Antibody Fv variants against the bacterial YjdM C-terminal domain-containing protein

The Fv covers a surface of the bacterial YjdM C-terminal domain-containing protein that consists mostly of loops. It takes in the N-terminal segment, a loop of valines and aspartates, an arginine-bearing loop and a neighbouring patch of strand residues.

Target sequence: MSDIVVKDSNGTVLVDGDSVTTVKDLKVKGTSETLKRGTLVKNIRLTGRAGEIECNTKKVKGLVLRTEFLKKA

Starting Fv: VH: EVQLVQSGAEVKKPGESLKISCKGSGYKSTSYEIGWVRQMPGKGLEWMGMIHLSSSNIRYSPSFQGQVTISADKSITTAYLQWSSLKASDTAMYYCARYRVSYNGRFLDPWGQGTLVTVSS VL: DIVMTQTPLSSPVTLGQPASISCRSSQSLTRIFGNVYLSWLQQRPGQPPRLLIYKASNRASGVPDRFSGSGAGTDFTLKISRVEAEDVGVYYCMQTTEYPYTFGGGTKVEIK

Here is the predicted structure of the unmutated complex.
Amino acid sequence: MSDIVVKDSNGTVLVDGDSVTTVKDLKVKGTSETLKRGTLVKNIRLTGRAGEIECNTKKVKGLVLRTEFLKKA
Amino acid sequence: EVQLVQSGAEVKKPGESLKISCKGSGYKSTSYEIGWVRQMPGKGLEWMGMIHLSSSNIRYSPSFQGQVTISADKSITTAYLQWSSLKASDTAMYYCARYRVSYNGRFLDPWGQGTLVTVSS
Amino acid sequence: DIVMTQTPLSSPVTLGQPASISCRSSQSLTRIFGNVYLSWLQQRPGQPPRLLIYKASNRASGVPDRFSGSGAGTDFTLKISRVEAEDVGVYYCMQTTEYPYTFGGGTKVEIK
């Protein structure tokens, strides 16, 4: 089994339950939603894959974001 | 082979402080999380919280927030669970376990041998 | 918090006969990519818990094939096809879908 280390855009380790902010506008794939730069995203989950996290918004459950566009809050 | 070795059994009085330890061996990375689990005499398992060794990120179960302190010393791959003032109701077996996030899921493996804490007057 | 409900509380079983343990969660344990964050633990008398099953149905290393896990969503089952004396103990389901992580109340398997 391989363990996954997930890091934000600055190399800071991310774990389940962390909060992050977006470092640019992010279009939500498959929807019309855009997360504006600086949007706070709480209670993230690691997906088991490097470079990404899962989160929820009011409109989208299980949204996947790339950590290269996120900064630990 | 990863192993978790916990500190020995403790007999304490109410009001005393206590810090118990969970030392990992067989791995060099501190990118893992250590969780703490309480088992009161004759009862089931309760997740207390966990700490990521390298980042020092800590998550507590709401039931244990403010009741205990979880900490770590990553230089010796050791996590700690501590009380500032023990109560008789803290009498229990305390386990540590390594929390894994992998392609195959999320689970606690391996487990330490347990530390029995007895608090009585 | 996700409530994990196990049945039965106690499962006395004749040696060599099957045992079946049920675990129900208060909400789905299935996440994106089909991941199911349900584990089964065995605690033999006087011993720490040990991992038996992860991801609902995968046996951990060194676990005999008489142990099998199944289920999805909110309903999960651990089966022991032929109970042996060494299988005596308490079995717990555990979810790691969201904080706080929670366990079922345990099922005691004993030889009658």
């Amino acid at each position: 089994m391989s363990d996954i280390v997930v890091k934000d855009s600055n190399g800071t380790v991310l774990v389940d339950g962390d909060s992050v902010t977006t470092v640019k506008d992010l279009k939500v794939k498959g929807t019309s939603e855009t997360l504006k730069r600086g949007t706070l995203v709480k209670n993230i989950r690691l997906t088991g894959r490097a470079g990404e996290i899962e989160c929820n918004t009011k409109k989208v459950k299980g949204l996947v974001l790339r950590t290269e566009f996120l900064k630990k809050a | 082979e990863v192993q978790l070795v916990q500190s020995g059994a403790e007999v304490k009085k109410p009001g005393e402080s206590l810090k118990i330890s969970c030392k990992g061996s067989g791995y060099k990375s501190t990118s893992y999380e250590i969780g703490w689990v309480r088992q009161m005499p004759g009862k089931g398992l309760e997740w207390m919280g966990m700490i990521h060794l390298s980042s020092s990120n800590i998550r507590y179960s709401p039931s244990f927030q403010g009741q205990v302190t979880i900490s770590a010393d990553k230089s010796i791959t050791t996590a700690y669970l501590q009380w500032s003032s023990l109560k008789a109701s803290d009498t229990a077996m305390y386990y540590c376990a390594r929390y894994r996030v992998s392609y195959n899921g999320r689970f606690l493996d391996p487990w330490g041998q347990g530390t029995l804490v007895t608090v009585s007057s | 918090d996700i409530v994990m409900t196990q049945t039965p509380l106690s499962s006395p079983v004749t040696l060599g006969q099957p045992a079946s343990i049920s675990c129900r969660s208060s909400q789905s344990l299935t996440r994106i990519f089909g991941n199911v964050y349900l584990s089964w633990l065995q605690q033999r008398p006087g011993q720490p818990p040990r991992l038996l099953i992860y991801k609902a149905s995968n046996r951990a290393s060194g676990v005999p094939d008489r142990f099998s896990g199944s289920g999805a969503g909110t309903d999960f089952t651990l089966k022991i096809s032929r109970v042996e004396a060494e299988d005596v103990g308490v079995y717990y389901c555990m979810q790691t879908t969201e904080y706080p992580y929670t366990f079922g109340g345990g099922t005691k398997v004993e030889i009658k």

Binder residues are marked HC (heavy chain) or LC (light chain) and are numbered sequentially along each chain, not by an antibody convention. Each candidate is made from, and compared with, the best design so far, called the template. All structures are predicted by computation, and every outcome is a calculated assessment of the interface, not a measurement.

1. LC Tyr101His ranks about level with the starting design. The tyrosine hydrogen-bonds to target Asp16, whereas the shorter histidine has no lasting contact. HC Arg106 gives up its hydrogen bond to the target Leu46 backbone, but packs against target Asp16 and no longer lies near the like-charged target Arg45. LC Asn35 gains a hydrogen bond to the target Thr47 backbone. These shifts may offset one another, and the change is not kept.

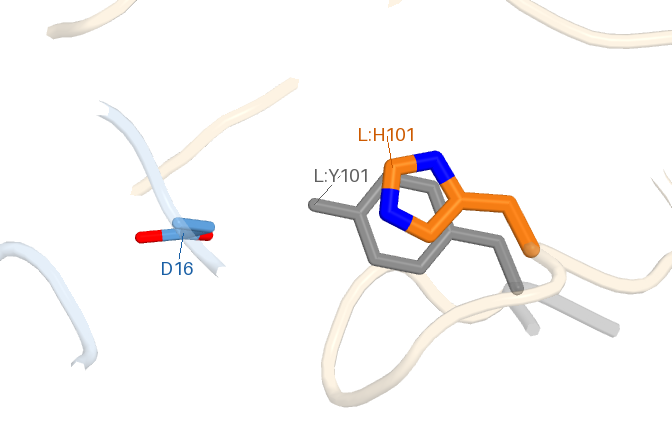
LC Tyr101His beside target Asp16, with the old side chain in gray, the new one in orange and the target in blue. Each close-up shows one of several predicted models, with close polar atoms joined by dashes; the description keeps to bonds found in a majority of the models.

2. HC Asn104Leu/LC Ile32Glu is predicted to diminish binding. In the template, HC Asn104 only grazes target Met1, while LC Ile32 rests against target Glu54, Gly62 and Val64. The candidate cannot be placed reliably on the target. A carboxylate beside target Glu54 would plausibly replace nonpolar packing with repulsion, although neither change is tested alone. Both are dropped.

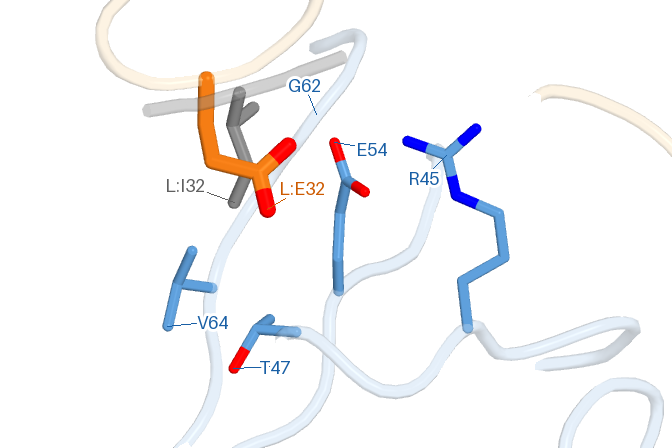
LC Ile32Glu with target Arg45, Thr47, Glu54, Gly62 and Val64.

3. HC His52Tyr/Arg106Tyr ranks worse, and the template stands. HC His52 lies against target Val15. HC Arg106 forms a salt bridge with target Asp16 and a hydrogen bond to the target Leu46 backbone, though it sits close to target Arg45. Tyrosine would remove that like-charge pairing at the cost of the salt bridge. This may be a poor trade, but the new binding geometry is uncertain and HC Tyr52 could also contribute.

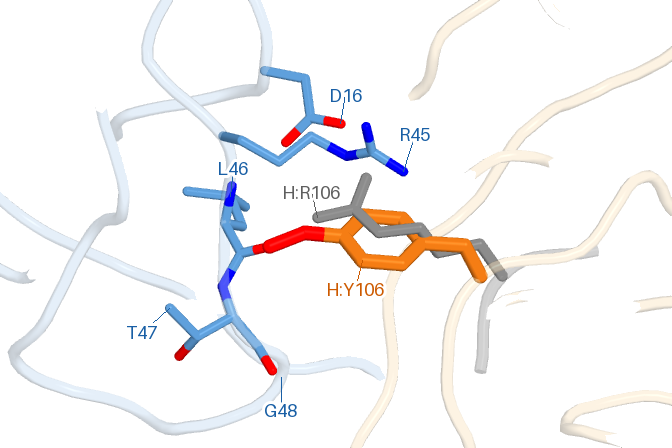
HC Arg106Tyr with target Asp16 and Arg45 to Gly48.

4. HC Phe107Thr leaves predicted binding essentially unchanged. The ring's packing against target Met1 disappears and threonine finds no steady partner, while LC Asn35 gains a hydrogen bond to the target Thr47 backbone. The aromatic contact appears to be dispensable or compensated. The template retains phenylalanine.

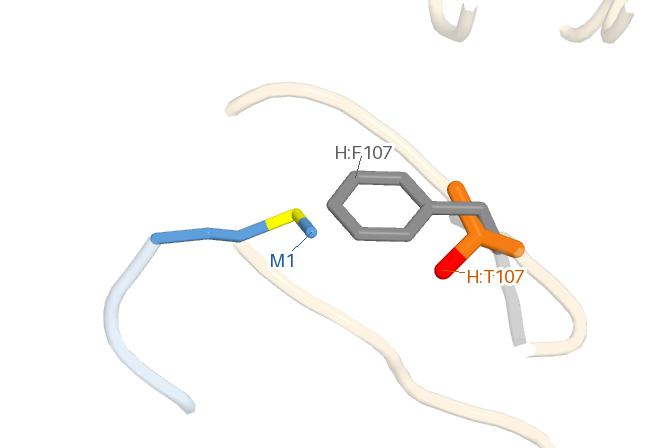
HC Phe107Thr beside target Met1.

5. With HC Val101Tyr, the ranking is about the same. The valine makes a backbone-to-backbone hydrogen bond with target Ile4 and leans on target Leu46. Tyrosine could in principle keep the backbone bond, but the candidate has no dependable predicted arrangement, so it is unclear whether the ring fits. The change is not adopted.

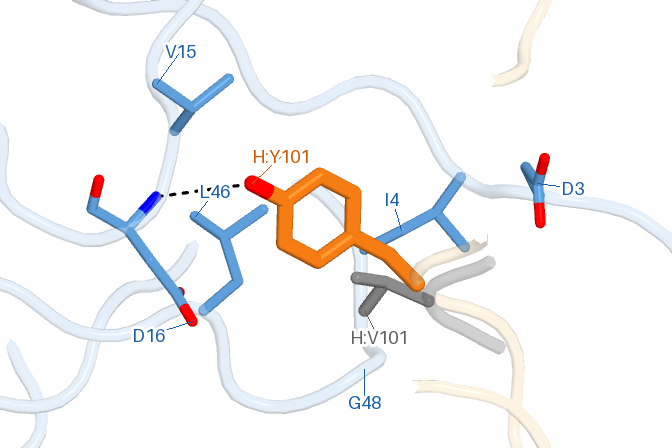
HC Val101Tyr with target Asp3, Ile4, Val15, Asp16, Leu46 and Gly48.

6. The HC Ser102Thr/LC Tyr99Leu candidate is more likely to bind, by the model. HC Ser102 merely brushes target Met1, Ser2 and Gly48, whereas threonine, with its extra methyl group, packs against Met1 and Ser2. LC Leu99 preserves the tyrosine's packing against target Asp16. A closer fit to the target's N-terminus is a reasonable explanation, but the credit cannot be divided between the changes. Both enter the template.

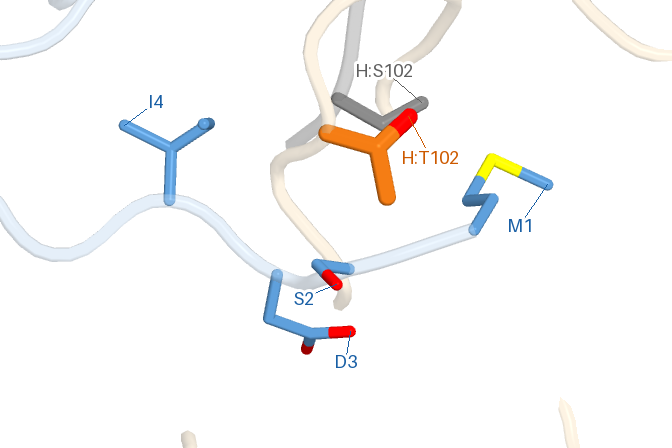
HC Ser102Thr with target Met1, Ser2, Asp3 and Ile4.

7. HC Ser55Asn/Arg100Lys ranks far worse than the new template and is discarded. HC Ser55 has only marginal contact with target Val13, but HC Arg100 forms a salt bridge with target Asp3 and hydrogen-bonds to the target Met1 backbone. Lysine keeps the charge without the broad guanidinium group, and so may fail to serve both partners. No trustworthy placement emerges to confirm this or to exclude an effect of the asparagine.

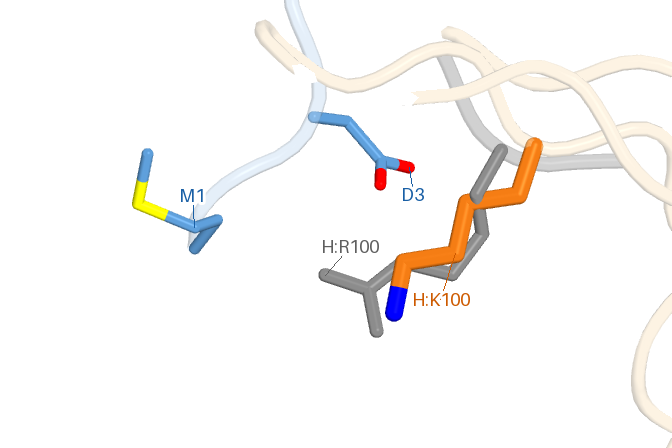
HC Arg100Lys with target Met1 and Asp3.

8. HC Arg98Gln/Arg100Lys is predicted to diminish binding. In the template, both arginines form salt bridges with target Asp3. Afterwards, the neutral HC Gln98 has no persistent contact, and HC Lys100 scarcely reaches target Asp3 and lacks the bond to the target Met1 backbone. Weaker pairing with the aspartate probably explains the decline, and both arginines stay.

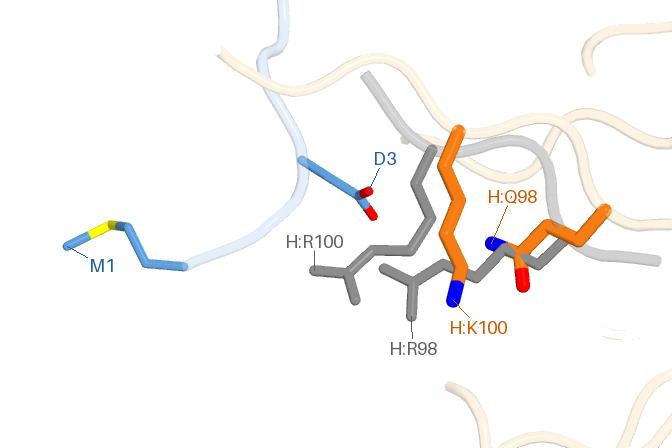
HC Arg98Gln/Arg100Lys with target Met1 and Asp3.

9. By the model, HC Tyr99Arg/Tyr103Ser is much less likely to bind. In the template, HC Tyr99 hydrogen-bonds to target Asp16 and HC Tyr103 lies against target Arg49. The candidate's position on the target is unresolved. Although arginine might seem a good partner for aspartate, removing both rings may cost packing or alter the shape of the HC CDR3 loop. Neither change is kept.

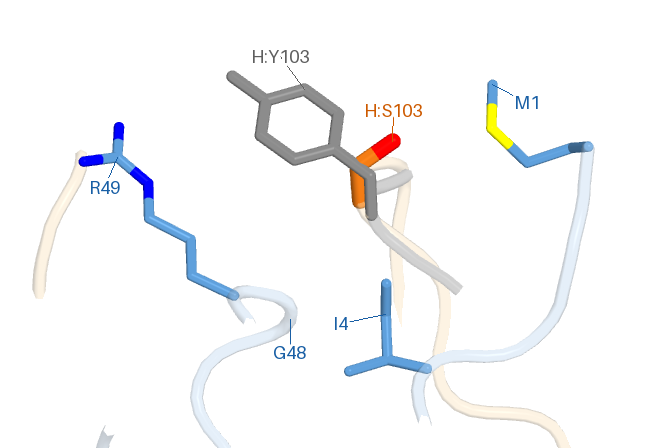
HC Tyr103Ser with target Met1, Ile4, Gly48 and Arg49.

10. HC Val101Trp ranks worse. Tryptophan keeps the backbone bond to target Ile4 and extends the packing from target Leu46 alone to Ile4, Val6, Thr47 and Gly48 as well. Elsewhere, HC Asn57 gains a hydrogen bond to target Lys72, and HC Arg106 stops packing against target Leu46. The contacts do not readily explain the decline, nor does bulk alone, since tyrosine ranks level in candidate 5. Valine remains.

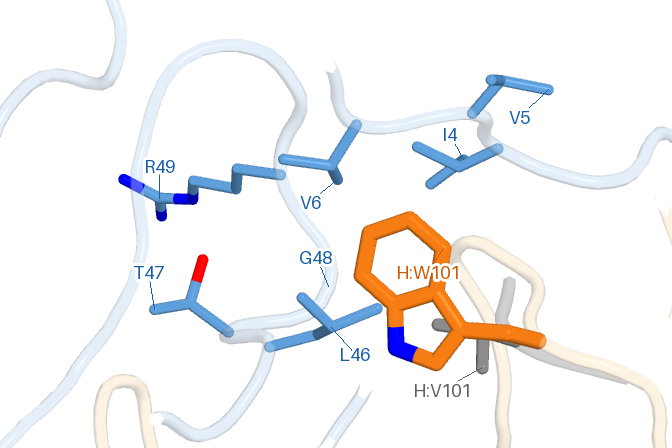
HC Val101Trp with target Ile4 to Val6 and Leu46 to Arg49.

11. HC Arg59Val is predicted to diminish binding sharply. The arginine rests on target Val15 and hydrogen-bonds to the target Asp16 backbone. Valine is much shorter, its side chain cannot donate a hydrogen bond, and the complex is no longer modelled with confidence. Because this change stands alone, it points directly to the importance of HC Arg59, which the template keeps.

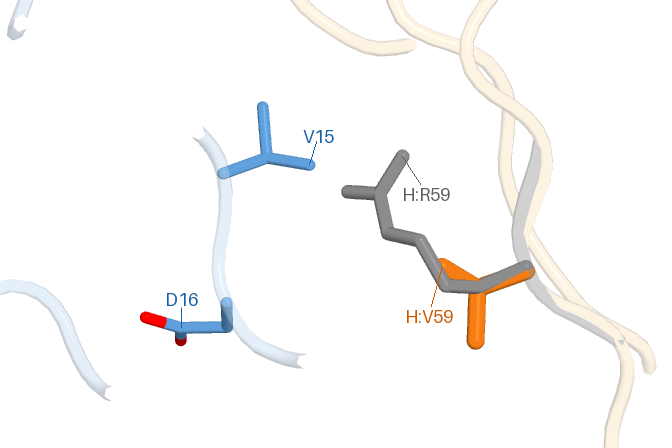
HC Arg59Val, laid onto the template's pose, with target Val15 and Asp16.

12. HC Arg59His/Tyr99Arg ranks far worse and is set aside. The changes remove the arginine that contacts target Val15 and the Asp16 backbone, and the tyrosine that hydrogen-bonds to that same aspartate. New contacts cannot be assigned reliably. Histidine, like valine, may be too short at HC position 59, but HC Tyr99Arg also appears in the large decline of candidate 9, so either could be responsible.

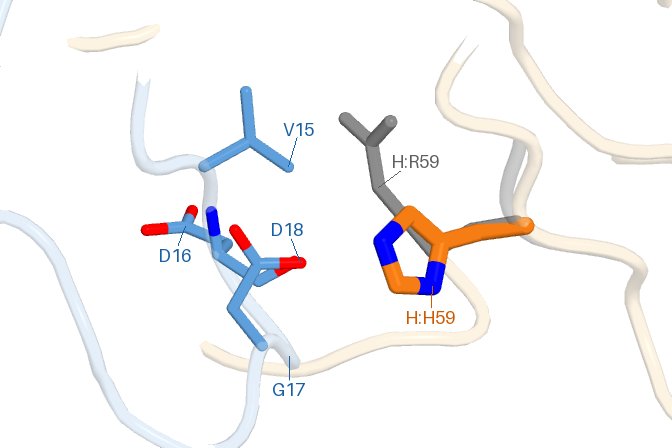
HC Arg59His, laid onto the template's pose, with target Val15 to Asp18.

13. The HC Arg106Tyr/LC Thr97Glu candidate is far less likely to bind, by the model. In the template, HC Arg106 pairs with target Asp16, packs against target Leu46 and bonds to its backbone, while LC Thr97 uses its own backbone to bond to target Arg45. The prediction settles on no clear binding mode. As in candidate 3, loss of the arginine is a plausible cause, though it is not isolated from the accompanying change. The template is unaltered.

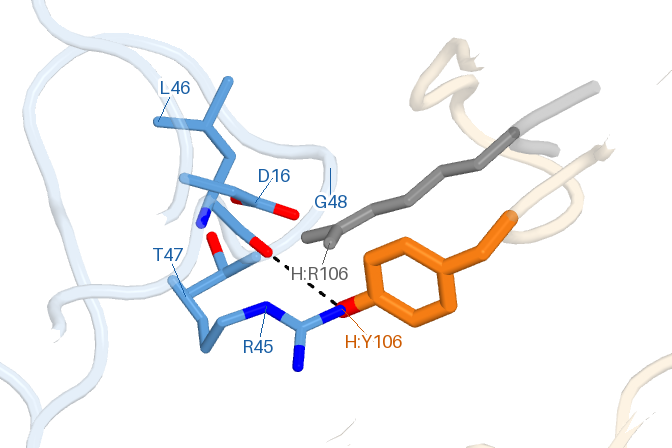
HC Arg106Tyr with target Asp16, Arg45, Leu46, Thr47 and Gly48.

14. LC Phe33Tyr is predicted to boost binding. The ring keeps its packing against target Thr47 and Arg49, and the residue now also packs against and hydrogen-bonds to target Glu52. As the only difference is a hydroxyl group, the gain most likely comes from reaching this carboxylate while preserving the existing fit. The change is carried forward.

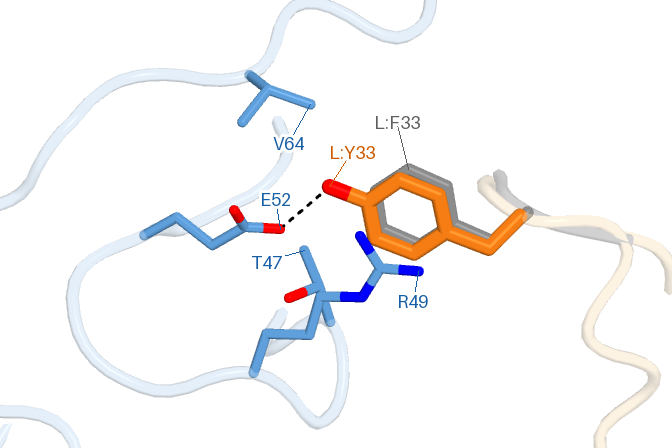
LC Phe33Tyr with target Thr47, Arg49, Glu52 and Val64.

15. HC Asn104Ala/LC Ile32Val ranks better and becomes the template. HC Asn104 has no stable contact beforehand, whereas alanine settles against target Met1. LC Val32 keeps the isoleucine's contacts with target Thr47, Glu54 and Val64 and adds Gly62. HC Asn57 switches its hydrogen bond from target Asp18 to Lys72, and LC Thr97 loses its backbone bond to target Arg45. Compact nonpolar side chains may seat more closely at these sites, although their separate contributions are unknown.

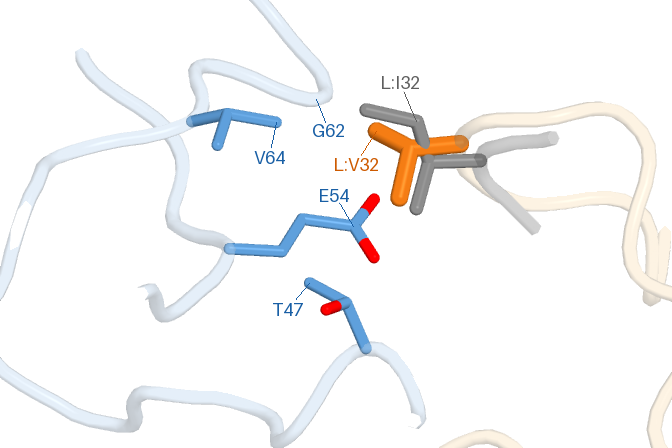
LC Ile32Val with target Thr47, Glu54, Gly62 and Val64.

16. HC Tyr103Trp/LC Tyr54Arg makes no appreciable difference to the ranking. In this template, HC Tyr103 only skims target Ser2, Ile4 and Gly48, and the framework residue LC Tyr54 packs against target Met1. Tryptophan takes up packing with target Met1, which the new arginine hardly reaches. LC Asn35 gains a hydrogen bond to the target Thr47 backbone, and HC Thr102 loses its packing against target Ser2. The exchange appears even, and neither change is kept.

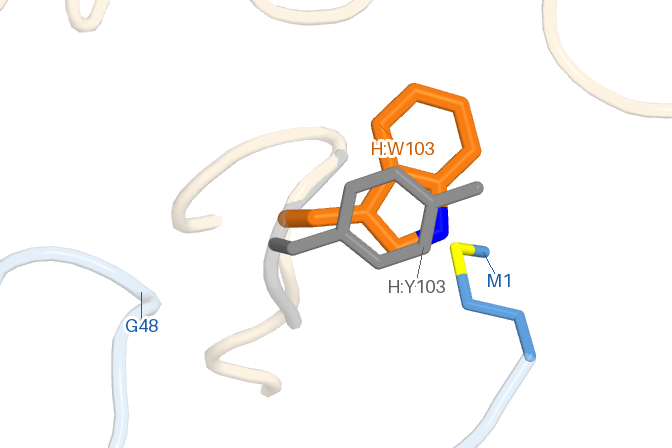
HC Tyr103Trp with target Met1 and Gly48.

The best design overall is candidate 15, which carries HC Ser102Thr/Asn104Ala and LC Ile32Val/Phe33Tyr/Tyr99Leu. It ranks far better than the starting Fv, and its interface is predicted with moderate confidence.

Final Fv: VH: EVQLVQSGAEVKKPGESLKISCKGSGYKSTSYEIGWVRQMPGKGLEWMGMIHLSSSNIRYSPSFQGQVTISADKSITTAYLQWSSLKASDTAMYYCARYRVTYAGRFLDPWGQGTLVTVSS VL: DIVMTQTPLSSPVTLGQPASISCRSSQSLTRVYGNVYLSWLQQRPGQPPRLLIYKASNRASGVPDRFSGSGAGTDFTLKISRVEAEDVGVYYCMQTTELPYTFGGGTKVEIK

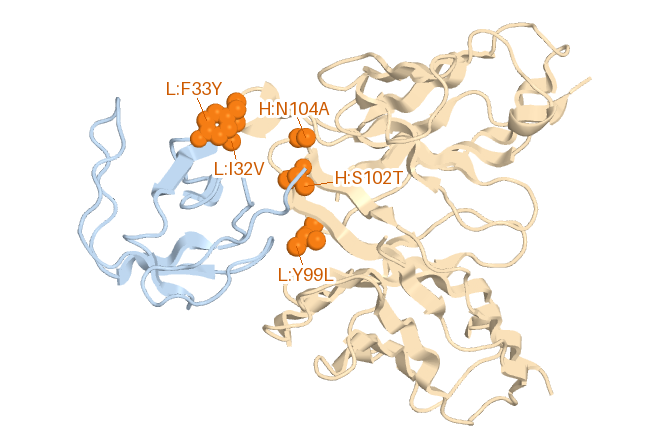
The whole final complex, with the target in pale blue, the binder in pale orange and the side chains that differ from the start as orange spheres.

The predictions favor a binder that meets the target's aspartates with arginines and tyrosines. HC Arg98 and Arg100 pair with target Asp3. HC Arg59, Tyr99 and Arg106 converge on target Asp16, with HC Arg59 also covering target Val15. The evidence is most direct for HC Arg59, since the others are changed only in pairs.

Around these polar anchors, the predictions favor modestly sized side chains that pack: HC Thr102 and Ala104 at the target's N-terminus, HC Val101 against target Leu46 with its backbone bonded to Ile4, and LC Val32 on the strand patch. LC position 33 is better served by tyrosine, whose hydroxyl can reach target Glu52, and LC position 99 accepts leucine. LC Tyr101 and HC Phe107 tolerate the replacements tried, as do HC Tyr103 and LC Tyr54 together. The predictions argue against tryptophan at HC position 101 despite its added contacts, probably against an acidic residue beside target Glu54, and against replacing the anchoring heavy-chain residues, even where lysine would preserve an arginine's charge.